Q: The target is an ABM domain-containing protein from Phaeosphaeriaceae: MAASATPQAAITTSVHVKVIVDPVNTAAFLAALKRAQTVVTALPESVSWELYHKPEAPGEFRYTENWNASLEWIMAAAAENEACQEYFATTEKMLIKPREMEVWTRMDGDGWVVLKE

The starting nanobody, numbered sequentially, is: EVQLVESGGGLVQAGGSLRLSCAASGFTFEPYMMYWYRQAPGKEREWVAAISNGGRTYYADSVKGRFTISRDNSKNTVYLQMNSLKPEDTAVYYCNVLTEVSPGTYVMYWGQGTQVTVSS

The two are predicted to dock like this:
Amino acid sequence: MAASATPQAAITTSVHVKVIVDPVNTAAFLAALKRAQTVVTALPESVSWELYHKPEAPGEFRYTENWNASLEWIMAAAAENEACQEYFATTEKMLIKPREMEVWTRMDGDGWVVLKE
Amino acid sequence: EVQLVESGGGLVQAGGSLRLSCAASGFTFEPYMMYWYRQAPGKEREWVAAISNGGRTYYADSVKGRFTISRDNSKNTVYLQMNSLKPEDTAVYYCNVLTEVSPGTYVMYWGQGTQVTVSS
């Protein structure tokens, strides 16, 4: 079976969130983030989700959310999702700086998307 | 600089009503969803309501039918009309926005809050 037997999931929106937490709050932050991740990734429109950190800069995290959905849809879905709203509310006090979200569109076509199996 | 300033809080008897306002500045208000949250003494902050740029509204179960979120884009203001108030609604109320500060980059901002106290 070739890797292309299942249709490739479309990704229209990639959301990159940068958070900088007070390092003393790392465990509590990650627990809250895990609850939000679980709800987000249960949505059919969520394609993939990854968390990154910098070992040399404790408390700095970046997570990426790849969606088969428009930004408008993602924002509306988050607005009505109690788990997402609880995550924002409970983690606000743990942050050193306001969280940042970057929104990107995946370049489809011309061979820019390569998925390895 | 982005600023959100809540007002309209106060002391009210149970069964009463209050209207909260959140005046926004430092960004183009119209395209963004606006949110209300609250934090009761000794509790975690919880979501209350949201409104889209097109006026679609969303509510937490605990306030449905009693609270109404609205917006006036000409005044850069979001409102929370709170009716049939209960002592359990006592909290500091915050407005919140996720707004674009440069192309493709969004930052989440909170107001300083306004106190609502509902006496029995």

A: Every structure and binding effect discussed here is a computed prediction, not a measurement.

Q: Should the variant with T105M and Y106R be considered a downgrade from the starting baseline?

A: Yes, a predicted downgrade. In CDR3, T105 only grazes the target, while Y106 rests against target L71, M101 and V103 and forms a backbone hydrogen bond with M101. The variant has no reliable modelled placement. A charge may suit that nonpolar patch poorly, but neither substitution is isolated.

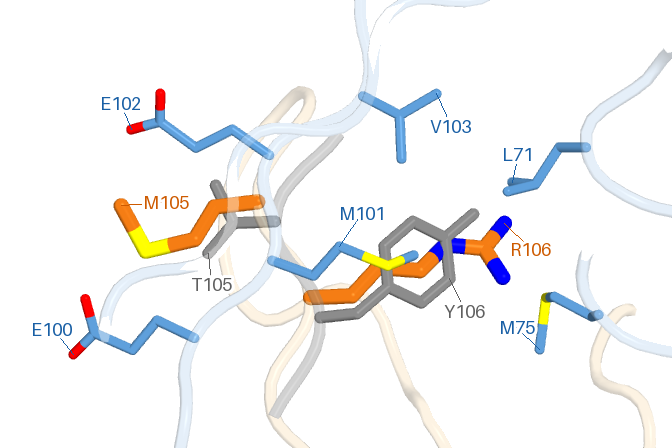
Y106R and T105M, old side chains gray and new ones orange, with target L71, M101 and V103 in blue. Throughout, dashed lines are the polar contacts of just the one model drawn; only those that persist from model to model count as bonds in the text.

Q: Is T105K likely to hurt the interaction?

A: No, the predicted interaction stays about the same. The lysine reaches target E100 and E102, forming a salt bridge with E100. The cost of shedding water may offset that attraction.

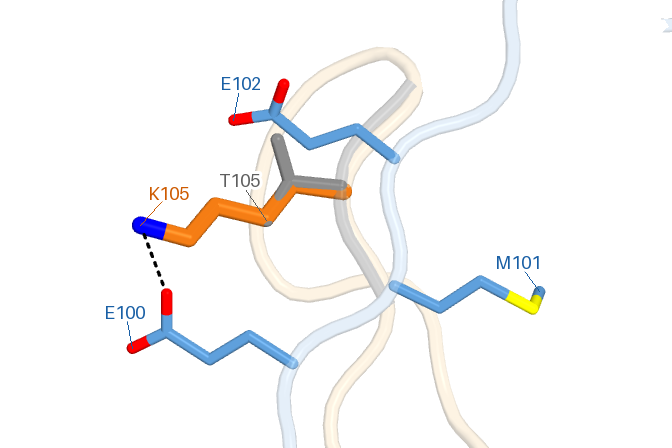
T105K with target E100, M101 and E102.

Q: Would Y35W give me a better binder?

A: No, an equivalent one is predicted. At this CDR1 position, tryptophan keeps tyrosine's contacts with the target's helical A79 and Q85 and adds a hydrogen bond to Q85. Either aromatic ring seems adequate.

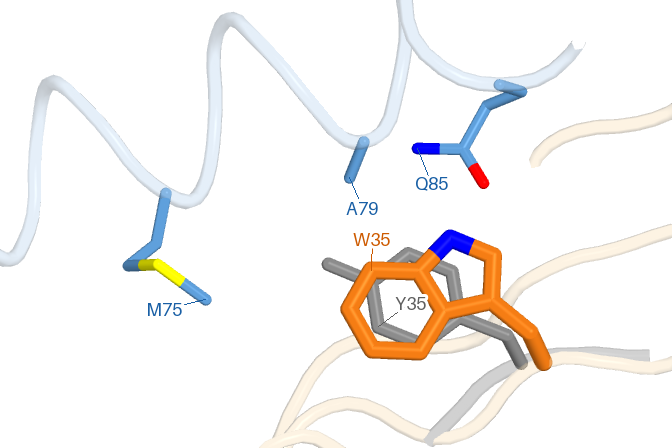
Y35W with target M75, A79 and Q85.

Q: With Y32L and Y106I, is binding tightened or loosened?

A: Tightened, by the look of the prediction, and this becomes the baseline. In CDR1, Y32 has no consistent contact, whereas leucine meets target M75. Isoleucine at 106 keeps the backbone bond and packing with target M101 but has less contact with L71 and V103. The new nonpolar contact may help, though the substitutions come together.

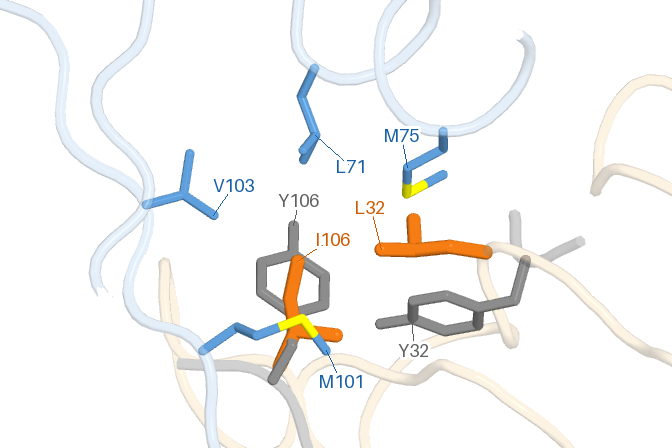
Y106I and Y32L with target L71, M75, M101 and V103.

Q: How is binding affected by M33L?

A: Positively, in the model, so it is carried forward. In CDR1, methionine touches target M75, while leucine spans M75 and A79. The binder's Y35 also gains target A79 and F88, and its Y37 shifts a hydrogen bond to the backbone of target Q85. Leucine's compact shape probably seats the binder better against these helices.

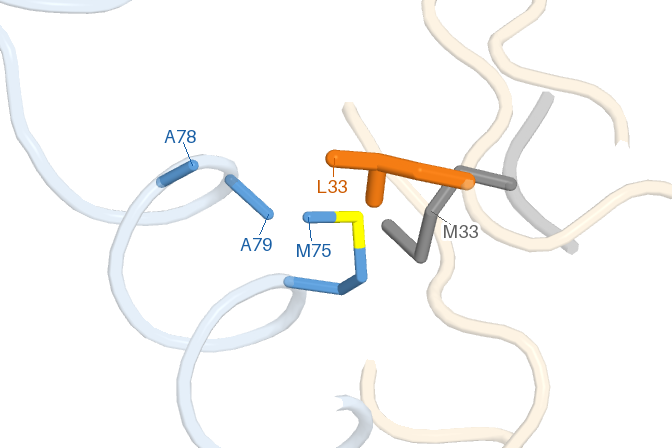
M33L with target M75, A78 and A79.

Q: Is Y35V a downgrade from that baseline?

A: Yes, it is predicted to be. Tyrosine lies against target A79 and F88, whereas valine merely brushes Q85. The binder's A50 and W110 lose those same two partners, respectively. Valine is probably too short to fill the space.

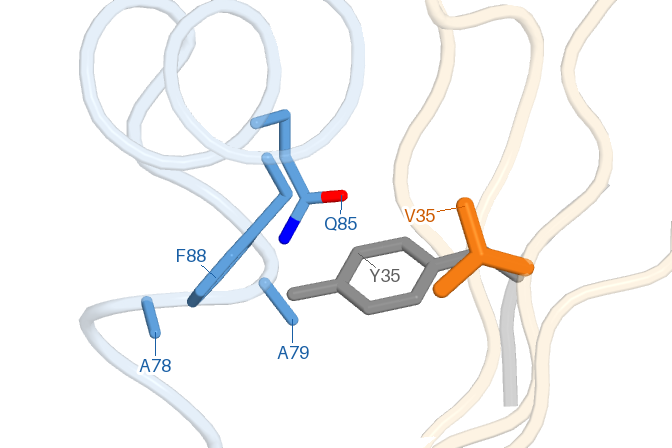
Y35V with target A78, A79, Q85 and F88.

Q: Are Y58Q and V107F likely to hurt?

A: Yes, they are expected to. In CDR2, Y58 covers target A79 and E80, but glutamine keeps only E80. In CDR3, phenylalanine presses on target E100, which valine hardly reaches. A new salt bridge from binder R56 to target E80 does not compensate, and the blame cannot be assigned to either substitution.

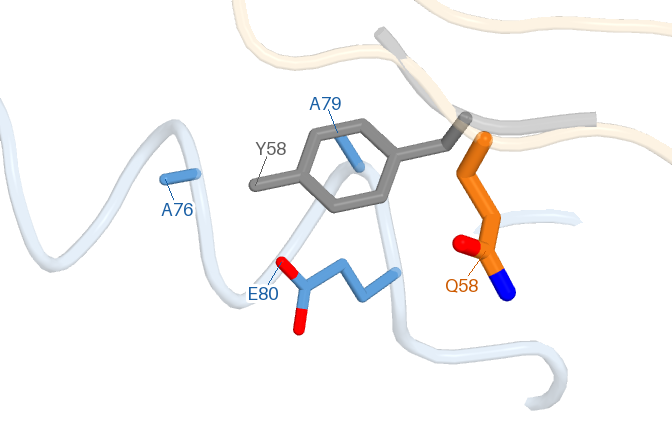
Y58Q with target A76, A79 and E80.

Q: Would L33I give me a better binder?

A: No, a worse one is predicted. Isoleucine keeps target M75 but loses A79, and the binder's Y35 loses target F88. Branching next to the backbone may fit less well in these surroundings.

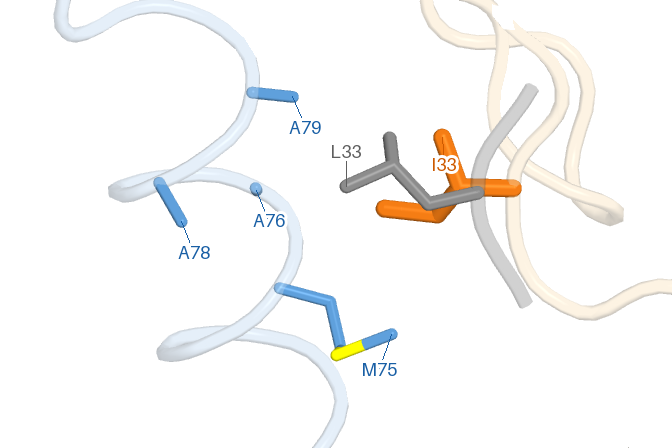
L33I with target M75, A76, A78 and A79.

Q: With L33I and Y35P together, is binding tightened or loosened?

A: Greatly loosened, in the prediction. I33 reaches both target M75 and A79 here, but proline gives up tyrosine's packing on A79 and F88. The backbone bond between binder M108 and target R99 also disappears. Proline lacks both the aromatic surface and a backbone NH, which plausibly compounds the cost of L33I.

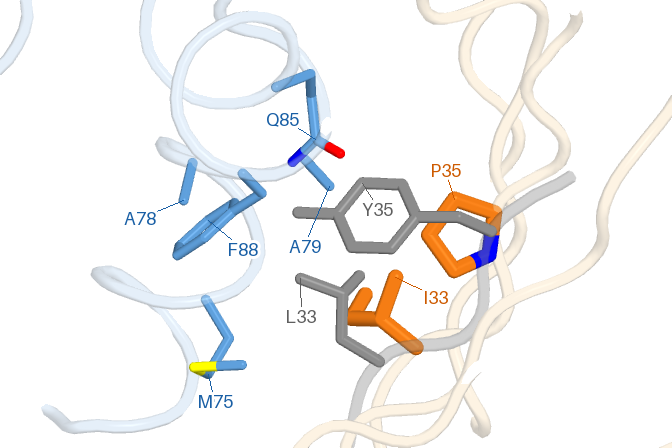
L33I and Y35P with target M75, A79, Q85 and F88.

Q: How is binding affected by I106Y?

A: Positively, by prediction, and the restored tyrosine joins the baseline. Both residues now contact target M101 and V103 and make the backbone bond to M101. The gains lie elsewhere: binder L32 reaches target L71, S52 reaches M75, and V107 reaches P98. Tyrosine may position the binder better, which suggests Y32L drove the earlier paired improvement.

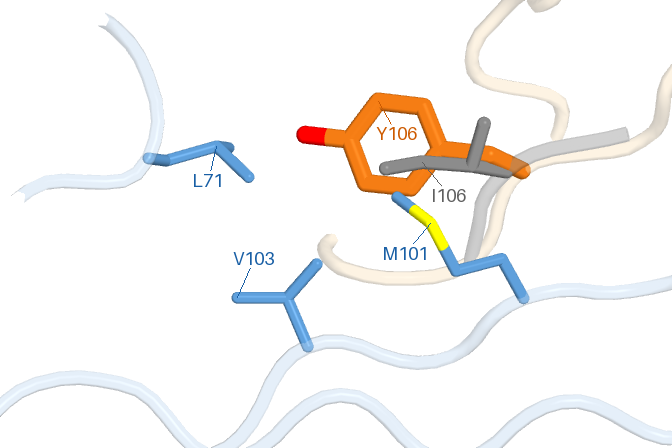
I106Y with target L71, M101 and V103.

Q: Should G55L be considered a downgrade?

A: No, essentially a lateral move in the model. Neither glycine nor leucine at this CDR2 position keeps contact with the target, so the added nonpolar surface has no partner.

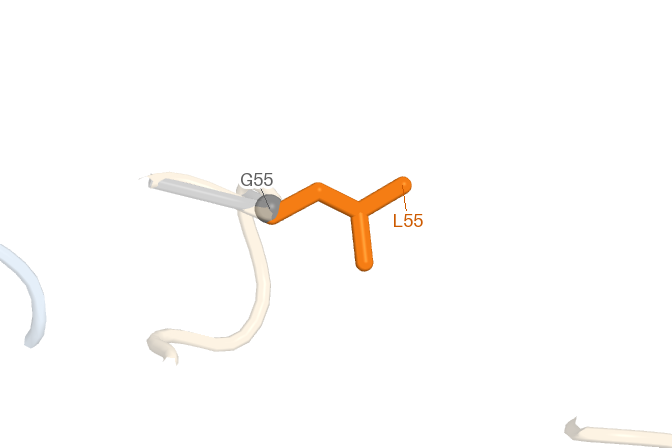
G55L, with no target residue close enough to draw.

Q: Is G54D likely to hurt the interaction?

A: No, little change is predicted. In CDR2, glycine skims target E72 and aspartate skims A76, while binder S52 loses target M75. The position seems too peripheral for the charge to matter.

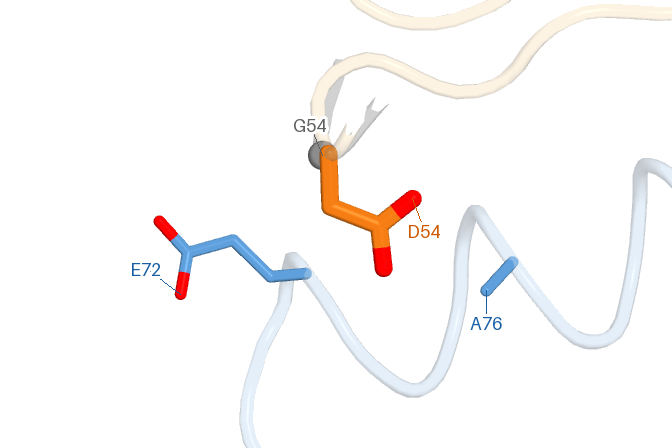
G54D with target E72 and A76.

Q: Would E30T give me a better binder?

A: No, an equivalent one is expected. Neither side chain at this CDR1 position engages the target consistently, so removing the charge appears to cost nothing.

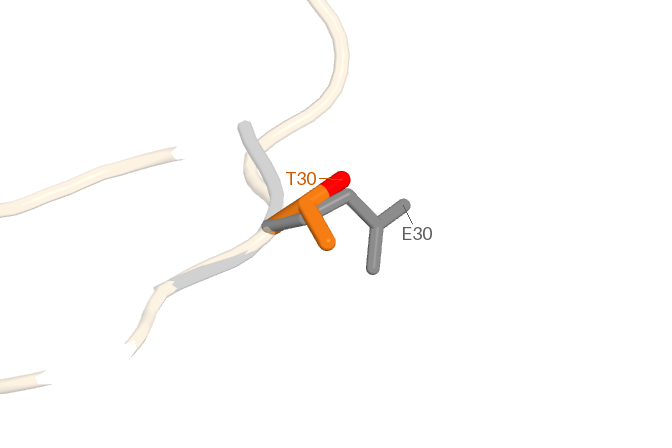
E30T, with no target residue near enough to show.

Q: With Y106F, is binding tightened or loosened?

A: Sharply loosened, according to the model. Tyrosine lies on target M101 and V103, but the phenylalanine variant has no dependable placement. Only a hydroxyl is removed, yet isoleucine also lacks one and does dock, so the contacts leave this unexplained.

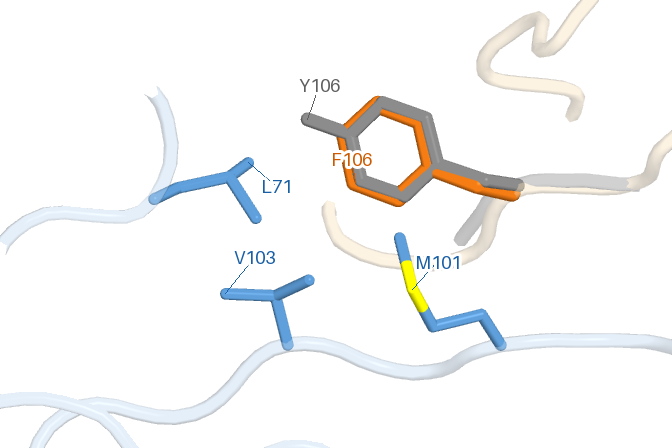
Y106F with target L71, M101 and V103.

Q: How is binding affected by G55L and T105K together?

A: It isn't really, in the prediction. L55 stays clear of the target, and K105 again forms a salt bridge with target E100 where threonine made only glancing contacts. The pair is as neutral as each substitution alone.

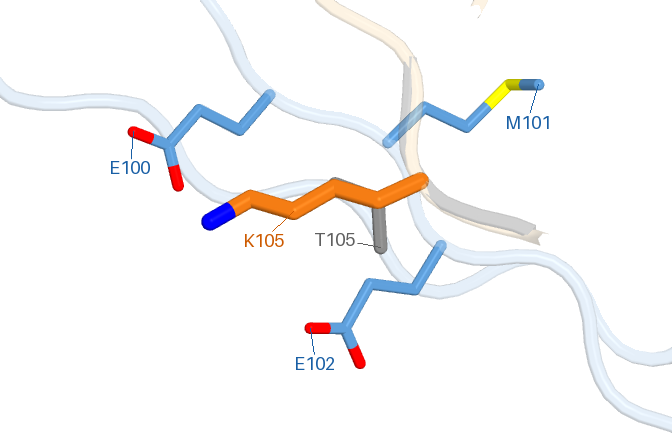
T105K with target E100, M101 and E102.

Q: Is Y58K a downgrade?

A: No, a predicted lateral move. Lysine keeps target E80 and loses A79, while binder R56 gains contact with target A76 and a salt bridge to E80. Positive charge near that glutamate may offset the lost ring.

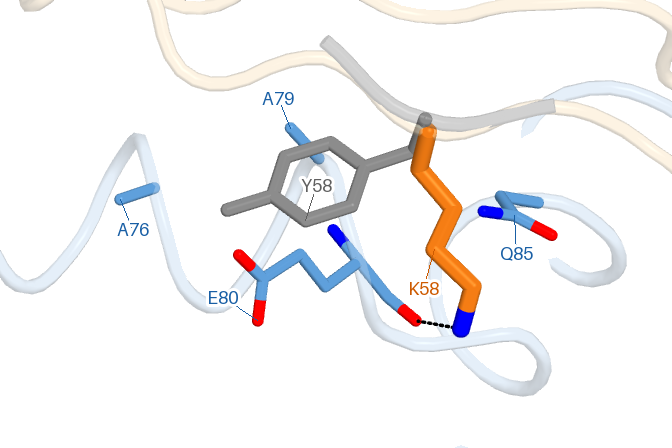
Y58K with target A76, A79, E80 and Q85.

Q: Is Y106W likely to hurt?

A: Yes, severely, the model predicts. No trustworthy complex emerges to compare with tyrosine's contacts on target M101 and V103. Bulk could matter, but the smaller phenylalanine also fails, so aromatic character alone is apparently insufficient.

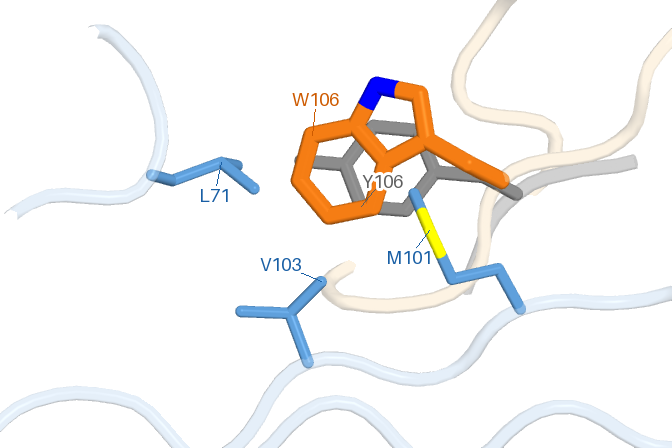
Y106W with target L71, M101 and V103.

Q: Would L33I with S52L give me a better binder?

A: No, a comparable one is predicted. I33 keeps target A79 but loses M75, and binder Y35 loses its packing on A79 and F88 and its hydrogen bond to A78's backbone. In CDR2, L52 touches target M75 and A76, as serine does. Its larger nonpolar surface may compensate for L33I, though S52L never appears alone.

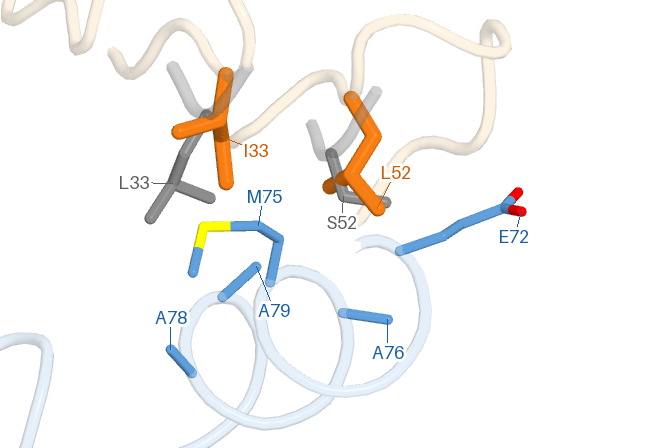
S52L and L33I with target M75, A76 and A79.

Q: Which design is best overall?

A: The one with Y32L and M33L, retaining Y106. It is predicted to bind far better than the start, with a confidently modelled interface: EVQLVESGGGLVQAGGSLRLSCAASGFTFEPLLMYWYRQAPGKEREWVAAISNGGRTYYADSVKGRFTISRDNSKNTVYLQMNSLKPEDTAVYYCNVLTEVSPGTYVMYWGQGTQVTVSS

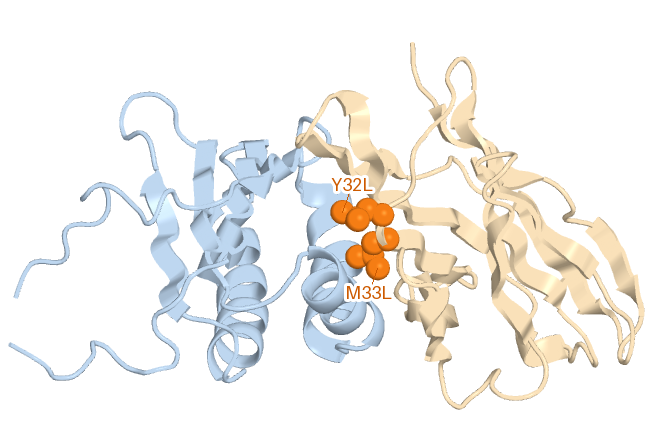
The final complex, target pale blue and binder pale orange, with side chains differing from the start as orange spheres.

Q: What does this target want from a binder?

A: The predictions favor nonpolar packing on its helices: leucines at binder positions 32 and 33 over target L71, M75 and A79, and a large aromatic at 35 beside target A79 and F88. Binder framework residues Y37, W47 and W110 extend this surface across target Q85, F88 and A89, while binder R45 pairs with target E92.

They also favor CDR3 running along the target's strand and adjoining loop, with backbone bonds from binder G104, Y106 and M108 to target V103, M101 and R99, respectively. Tyrosine is the preferred side chain at 106, and tyrosine or lysine serves at 58.

They argue against phenylalanine or tryptophan at 106, valine or proline at 35, and L33I on its own. The substitutions at 30, 54 and 55, and the extra salt bridge from 105, bring no predicted gain.